The starting design is a 78-residue minibinder set against a pentapeptide repeat-containing protein from Cyanophyceae.

Target sequence: MKTQDLKHHYNQEDHNCKQINLSQVDLVWSNLSEVNLSKANLQQAQLSSAILKKANLQQANLQGANLRAADLRETNLSGANLRGADLGQADLINTNLSGADLTGANFSEAVFSQVNLRNAQLKQANLQGINLKQADLSGADLTDANLTGTNLEQANLVGAKLP

Starting design: MSRRVEVIAAIAYRLLMDESLSLEEQVEKLVRELREEGVSERNIDIAVDMIEHQRKNGNDDISLEDIYRQLKRAMRRR

Co-folded model of the target and the binder:
């Protein structure tokens, strides 16, 4: 699917667009900045190196999606299903992941700053060696997460479940 | 030591925007020019993958800055 056709289709806010199945879609290296894909089915989508800056992915199904090296700055992923997603090397500056299901997600070498992870499900997530300084992890579930070498300085951990 | 990502992006963008080139020609020229610049084979492979997908997906509004930032993230060292 041509990237420009996707943007045209979804940015017109047609309610029927939310019913389109984009599972396993190939959008590697695509420019999807500011696109509205809220509630979209993107299960196992190939989004590596995609630009998703300021996109709306609220409540999207991204289970098992490949988001390696994606630009997710200022992206709304609140409530999204990211179980088993690969976010390695992604840029997550000012990203809203509140309430997201990140069970088993991989964040190796991801760049975080000012990330919102309030009430996120991070069970078994790989957070090894990442910098979560000043992140909002209040209420998050980090059970069995790999926090080896993770920087949590000044992070908000009120109510969080720690490994 | 990695080459300057700006140089890689500039070469890739120029070749991608040249409408007279087939994909095969774009890739051949990209590989040759990046080797002349001393770019690692890893980073050449990343740039080739980007060219191939940009052609496949037809993202006509991609800018040089977009390509630079995409490559910078993908080429980030561990």
């Amino acid at each position: 699917m041509k990237t420009q056709d996707l943007k045209h289709h979804y940015n017109q806010e047609d309610h029927n667009c939310k019913q389109i199945n984009l599972s396993q879609v190939d959008l590697v290296w695509s420019n999807l900045s500011e696109v509205n894909l809220s509630k979209a089915n993107l299960q196992q989508a190939q989004l590596s190196s995609a630009i998703l800056k300021k996109a709306n992915l609220q409540q999207a199904n991204l289970q098992g999606a490949n988001l390696r090296a994606a630009d997710l700055r200022e992206t709304n992923l609140s409530g999204a299903n990211l179980r088993g997603a690969d976010l390695g090397q992604a840029d997550l500056i000012n990203t809203n992941l509140s309430g997201a299901d990140l069970t088993g997600a991989n964040f190796s070498e991801a760049v975080f700053s000012q990330v919102n992870l309030r009430n996120a499900q991070l069970k078994q997530a790989n957070l090894q060696g990442i910098n979560l300084k000043q992140a909002d992890l209040s209420g998050a579930d980090l059970t069995d997460a790999n926090l080896t070498g993770t920087n949590l300085e000044q992070a908000n951990l009120v109510g969080a479940k720690l490994p | 030591m990695s080459r300057r990502v700006e140089v890689i992006a500039a070469i890739a963008y120029r070749l991608l925007m040249d409408e007279s080139l087939s994909l095969e020609e774009q890739v051949e020229k990209l590989v040759r020019e990046l080797r002349e610049e001393g770019v690692s084979e890893r980073n050449i492979d990343i740039a080739v993958d980007m060219i191939e997908h940009q052609r496949k997906n037809g993202n006509d509004d991609i800018s040089l800055e977009d390509i630079y930032r995409q490559l910078k993230r993908a080429m980030r060292r561990r």

The binder's third and fourth helices lie across the target's loops. Binder Ile46, Met50, His53, Gln70, Leu71 and Ala74 gather around target Trp29. To one side, binder Asn57 hydrogen-bonds to target Thr3, Val28 and Ser30, and binder Lys56 pairs with target Asp26. To the other, binder Arg73 forms a salt bridge with target Asp71.

All structures and outcomes here are computed predictions, untested by experiment. Each variant makes substitutions in the parent, the best binder so far, and is compared with it.

## Variant 1

What do I46Y, G58N and Q70S do to the starting design?

Result: The calculation strongly disfavors them and finds no reliable pose, so the parent stays. Binder Ile46 and Gln70 both rest on target Trp29 in the parent, where Gln70 also hydrogen-bonds to the backbone of target Trp29 and Ser49. Serine may be too short to do so.

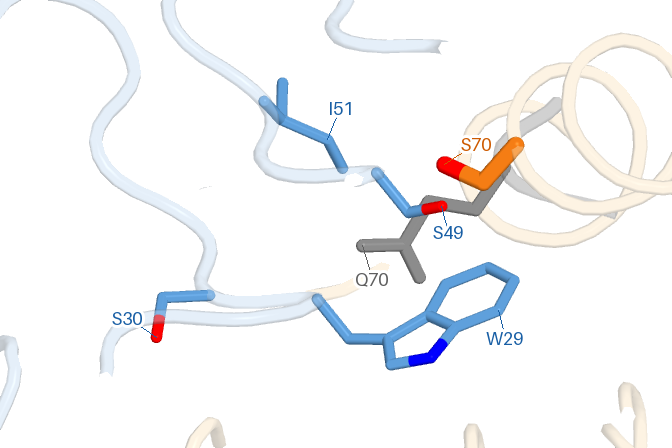
Q70S near target Trp29, Ser49 and Ile51, with the old side chain gray, the new one orange and target residues blue. Each close-up shows one of several predicted models, with close polar atoms joined by dashes; the text follows the consensus of the predictions, so the two can differ.

## Variant 2

How do D49E, Q54H and N57H fare in helix 3?

Result: They are favored, and this variant becomes the parent. Binder His57 keeps asparagine's bonds to the backbone of target Thr3 and Val28, adds one to Met1, and lays its ring against Thr3, Asp26, Leu27 and Ser30. Binder Asn59 now engages target Ser30 and Asn31. These gains may outweigh the hydrogen bonds to target Trp29 lost at binder positions 49 and 54.

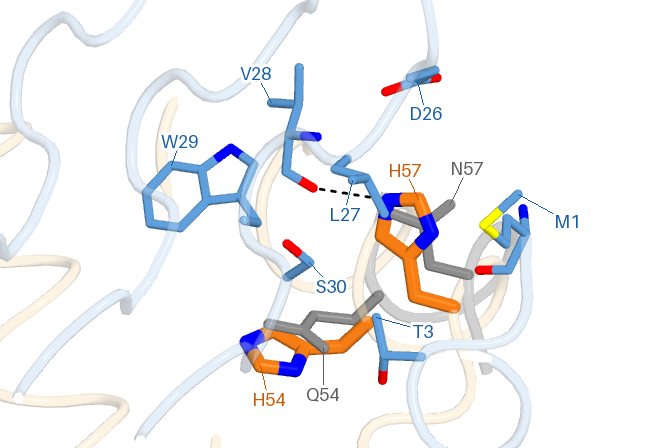
N57H and Q54H beside target Met1, Thr3 and Asp26 through Ser30.

## Variant 3

What follows from H57Y, G58K and R78Y?

Result: The calculation disfavors this set, and it is dropped. Binder Tyr57 still packs and bonds to the backbone of target Asp26, but loses histidine's bonds to target Met1, Thr3 and Val28. Binder Asn59 loses its backbone partners too, suggesting that the larger ring unsettles this corner. Binder positions 58 and 78 have little contact either way.

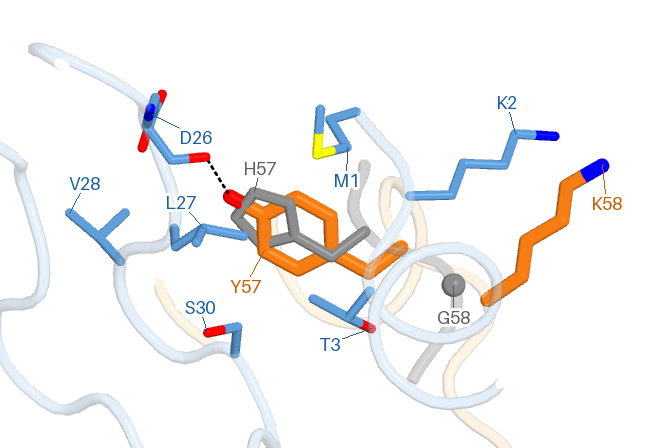
H57Y and G58K near target Met1, Lys2, Thr3 and Val28.

## Variant 4

How does the binder respond to Q26K, H53G, D60V and R77A?

Result: This variant is favored and replaces the parent. Binder Val60 packs on target Gln4, which aspartate only grazed, and its backbone bonds to target Asn31. The backbone of binder Ala77 reaches target Gln89, while Lys26 stays off the interface. Binder Gly53 gives up most of histidine's contact with target Val28 and Trp29, and binder Leu71 leaves Trp29, so a slightly different seating may explain the gain.

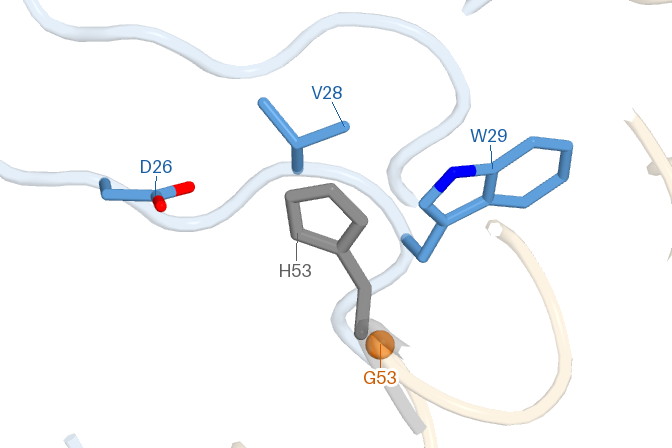
H53G opposite target Asp26, Val28 and Trp29.

## Variant 5

What happens with I46V, G53D and A74Y?

Result: They are heavily disfavored, with no dependable pose, and are discarded. All three sites border target Trp29 in the parent. Valine shortens a hydrophobic contact, aspartate brings charge beside the ring, and tyrosine may not fit where alanine sits.

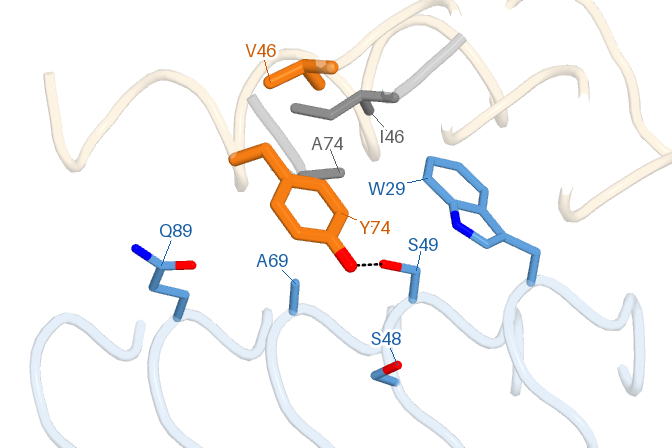
A74Y and I46V around target Trp29, Ser49 and Ala69.

## Variant 6

What is the effect of I51F, K56E, H57N and Q70M?

Result: The parent stands, as the calculation strongly disfavors this variant and cannot place it with confidence. Binder Glu56 would repel target Asp26, lysine's partner, and Met70 lacks glutamine's hydrogen-bonding amide. Asparagine at binder position 57 supports a pose in the starting design, so it seems a less likely sole cause. Binder Ile51 has no steady contact to lose.

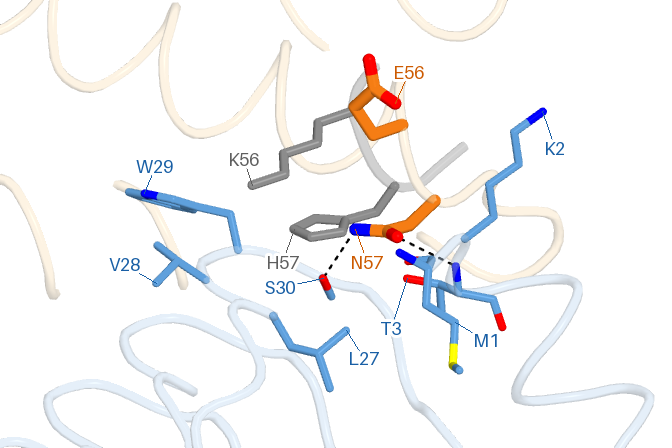
H57N and K56E near target Met1, Lys2, Thr3 and Val28.

## Variant 7

Where do E49A, N59L, Q70N and A77S lead?

Result: They are sharply disfavored, yield no trustworthy pose and are set aside. Leucine cannot reproduce binder Asn59's side-chain bonds to the backbone of target Trp29 and Asn31. Binder Asn70 keeps an amide but is a carbon shorter than glutamine, perhaps leaving the target backbone out of reach.

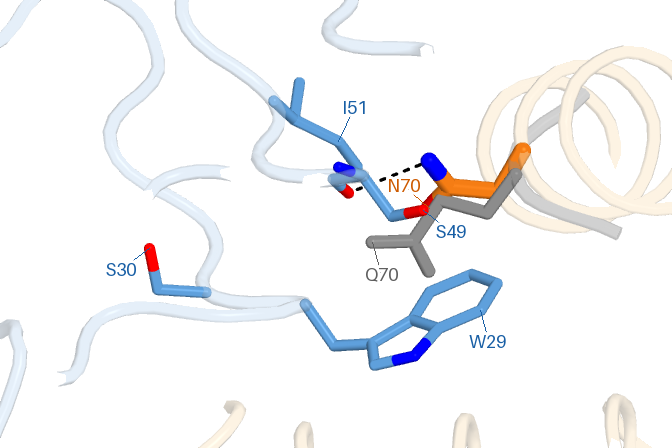
Q70N beside target Trp29, Ser49 and Ile51.

## Variant 8

How are K56F, R73M and R76G received?

Result: The calculation disfavors them, leaving the parent in place. Binder Phe56 keeps the backbone bond to target Lys2 but loses the salt bridge to Asp26. Binder Met73 still packs on target Ala69 but cannot pair with Asp71. A new salt bridge from binder Arg69 to target Asp91 apparently does not compensate. Binder position 76 has only glancing contact either way.

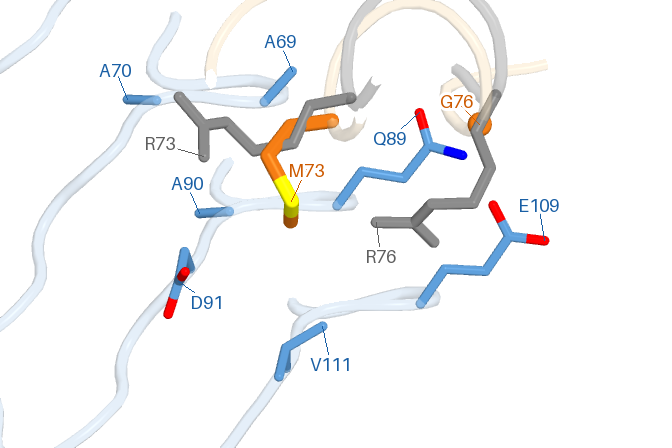
R73M and R76G near target Ala69, Gln89 and Asp91.

## Variant 9

What comes of G53Y, H57E and G58W?

Result: This combination is strongly disfavored and is not kept. No convincing pose emerges. Glutamate lacks the ring with which binder His57 packs and donates hydrogen bonds to the target backbone. Replacing two glycines with large aromatics may also crowd the end of helix 3.

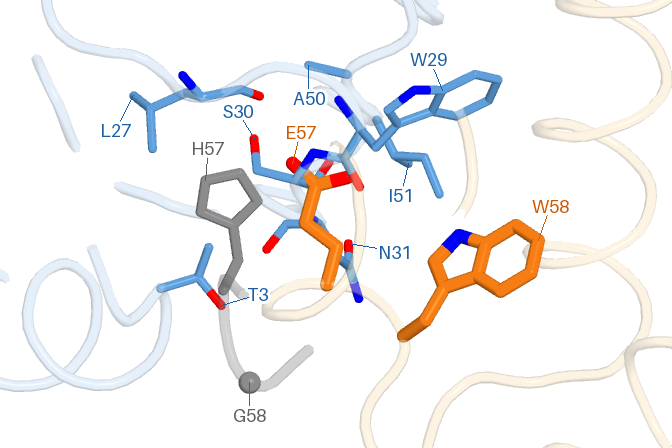
H57E and G58W, laid onto the parent's pose, near target Thr3, Leu27 and Ser30.

## Variant 10

What do R55W, R69Y, Q70W and A74W do together?

Result: The calculation disfavors them by a wide margin, with no settled pose, and the parent remains. Tryptophans at binder positions 70 and 74 probably crowd target Trp29, and glutamine's hydrogen bonds would be lost. Any benefit from removing binder Arg69, which lies close to the like-charged target Arg73, is hidden.

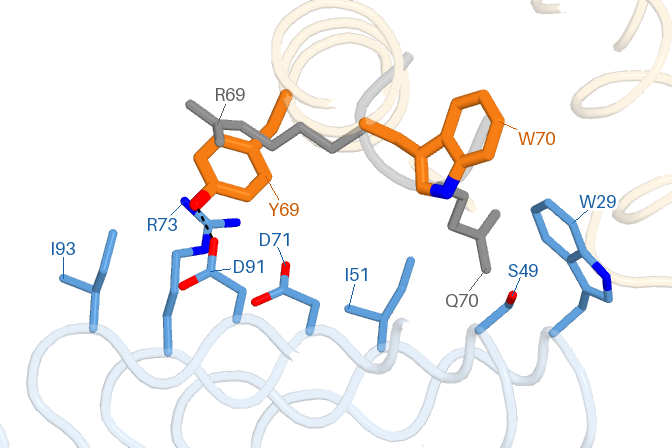
Q70W and R69Y near target Trp29, Ile51 and Arg73.

## Variant 11

How does the design fare with I8M, R55K and R69W?

Result: Favored by the calculation, it becomes the new parent. Binder Trp69 makes no steady contact, but the positive charge beside target Arg73 is gone. Binder Arg73 gains a salt bridge to target Asp91, and the backbone of binder Arg76 bonds to target Gln89. Relief of repulsion is a plausible cause, since binder Met8 is off the interface and Lys55 simply keeps the backbone bond to target Lys2.

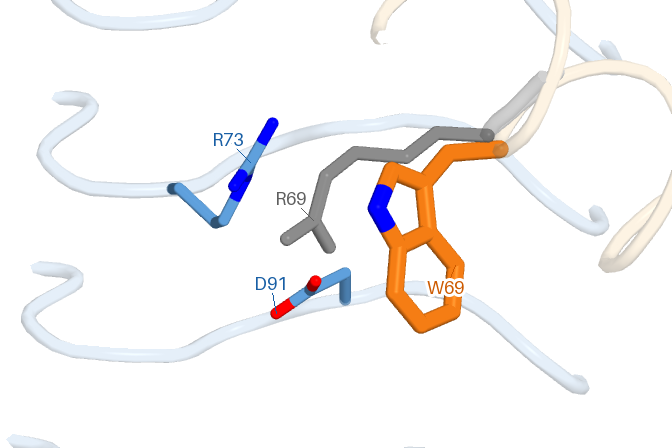
R69W near target Arg73 and Asp91.

## Variant 12

What changes with M17F, K29R and N59D?

Result: The calculation has no clear preference, so the parent is retained. Binder positions 17 and 29 lie off the interface. Binder Asp59 keeps asparagine's contacts with target Ser30 and Asn31, and trades a bond to Trp29 for one to Thr3. Binder His54 and Asp61 gain hydrogen bonds while Lys55 loses one, apparently an even exchange.

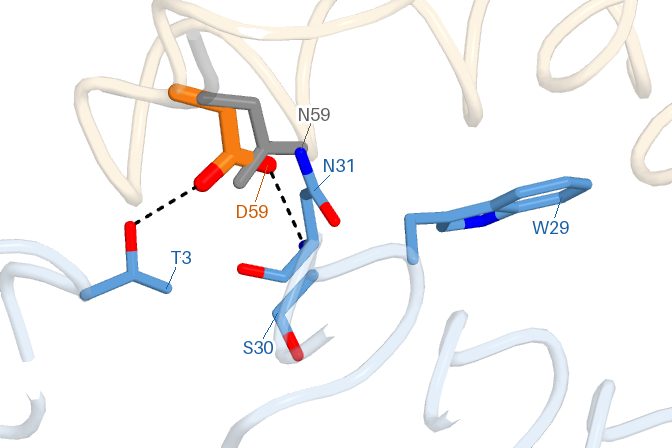
N59D among target Thr3, Trp29, Ser30 and Asn31.

## Variant 13

What do D66E, R73W, R76H and A77Y bring to helix 4?

Result: They are strongly disfavored and go no further. Binder Trp73 packs on target Ala69 and Val111 but forfeits the salt bridges to Asp71 and Asp91. Binder Glu66, though still acidic, no longer pairs with target Lys53. Binder Tyr77 gains a backbone bond to target Gln89 as position 76 loses one, so the missing charge pairs seem the likelier cost.

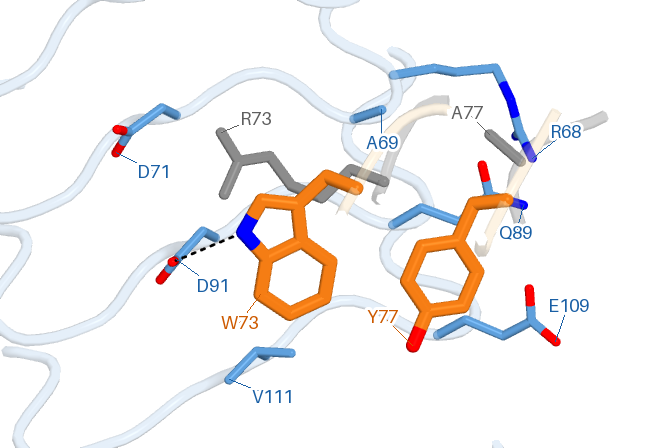
R73W and A77Y near target Ala69, Asp71, Gln89 and Asp91.

## Variant 14

How do M50Q, K56Y and R73M compare with the parent?

Result: The calculation heavily disfavors them, and the parent holds. Binder Gln50 still lies on target Trp29, though it is more polar than methionine. Binder Tyr56 adds a bond to the backbone of target Met1. However, the salt bridges to target Asp26, Asp71 and Asp91 all vanish, which probably matters more.

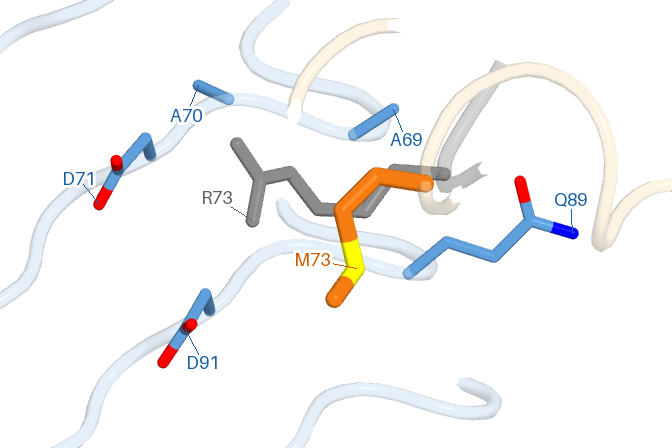
R73M facing target Ala69, Asp71 and Asp91.

## Variant 15

What is the outcome of E49T, H54K, D66I and A74E?

Result: Strongly disfavored and lacking a reliable pose, this variant is dropped. Isoleucine cannot replace binder Asp66's salt bridge to target Lys53, and glutamate would press a charge against target Trp29 where binder Ala74 fits. Binder positions 49 and 54 border that ring too, so the cause cannot be isolated.

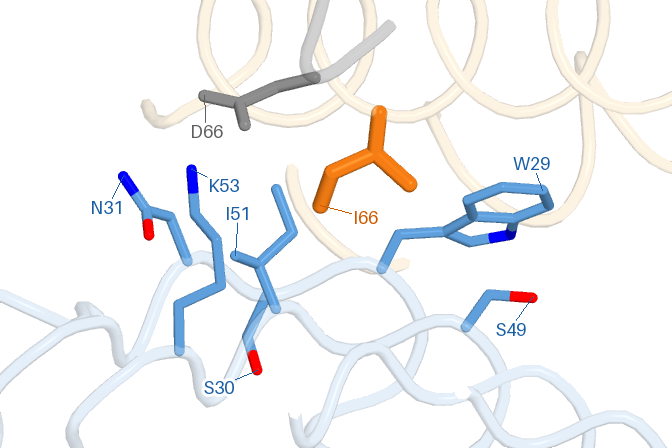
D66I, laid onto the parent's pose, near target Ile51 and Lys53.

## Variant 16

What difference do E49W, D66N and A77I make?

Result: They are disfavored by the calculation and not carried forward. Binder Trp49 extends its packing from target Trp29 to Val28, and binder Glu65 gains a salt bridge to target Arg73. These gains seem not to offset neutral binder Asn66 losing the pairing with target Lys53 and binder Ile77 leaving target Gln89.

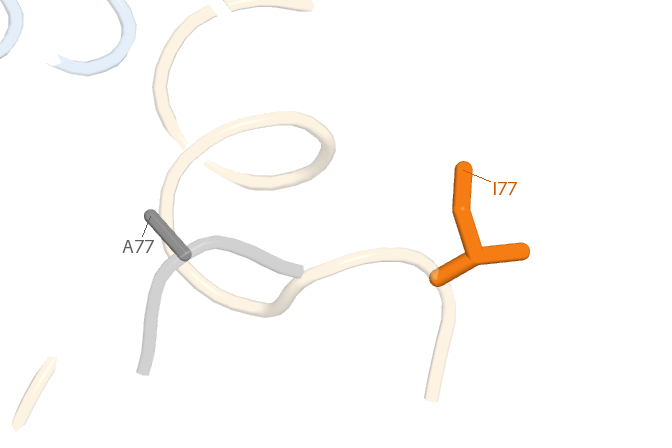
A77I, with the old binder laid onto the new pose and no target residue close enough to draw.

## Variant 17

How do G53Q, D61N, R73M and A74P turn out?

Result: The calculation strongly disfavors them, so the parent is unchanged. Binder Gln53 packs on target Val28 and Trp29, and Asn61, like aspartate, only brushes target Asn31. Binder Met73 loses both salt bridges, while Pro74 scarcely meets target Trp29 and may distort helix 4. Backbone bonds to target Lys2 and Gln89 also disappear, despite new contacts elsewhere.

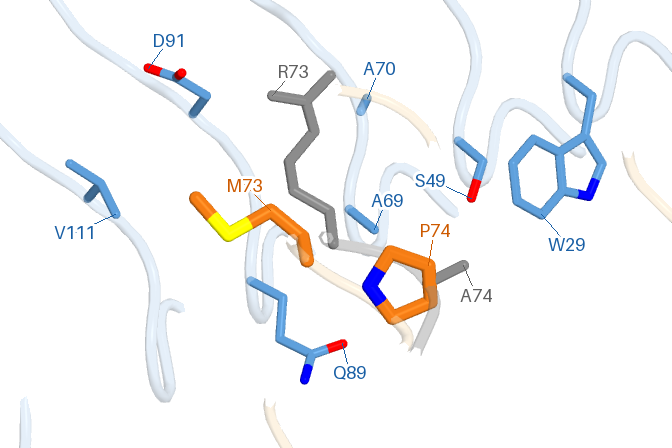
R73M and A74P near target Trp29, Ala69 and Asp91.

## Variant 18

What happens with M50R, I62L, R73Y and A77S?

Result: They are markedly disfavored, give no credible pose and are discarded. Arginine puts a charge where binder Met50 covers target Trp29, and tyrosine cannot form binder Arg73's salt bridges. The changes at binder positions 62 and 77, which touch target Asn31 and Gln89 in the parent, are chemically milder.

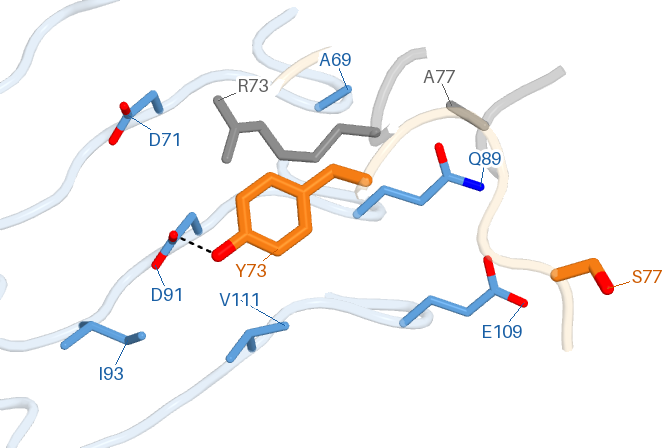
R73Y and A77S near target Asp71, Gln89 and Asp91.

## The overall best design

Variant 11 is the best, strongly favored over the start and with a confidently predicted interface. It carries I8M, Q26K, D49E, H53G, Q54H, R55K, N57H, D60V, R69W and R77A.

Final sequence: MSRRVEVMAAIAYRLLMDESLSLEEKVEKLVRELREEGVSERNIDIAVEMIEGHKKHGNVDISLEDIYWQLKRAMRAR

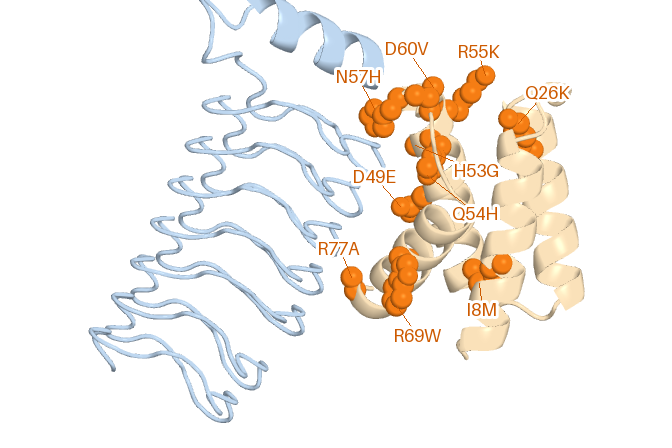
The final complex, with the target pale blue, the binder pale orange and side chains that differ from the start as orange spheres.

## What the target wants

Because substitutions come in groups, preferences at single positions are inferences. The predictions favor a close fit around target Trp29, with hydrophobic binder Ile46 and Met50, a small Ala74, and Gln70, whose amide reaches the target backbone. Every variant replacing Gln70 loses a reliable pose, as do those placing bulk or charge at position 74.

Along the neighboring target backbone, the predictions favor binder His57 for both packing and hydrogen bonding, a short polar asparagine or aspartate at 59, and Val60 against target Gln4.

They also favor matched charges: binder Lys56 with target Asp26, binder Asp66 with target Lys53, and binder Arg73 with target Asp71 and Asp91. For better predicted binding, avoid trading these pairs for extra packing, crowding target Trp29, or placing a positive charge at binder position 69 beside target Arg73.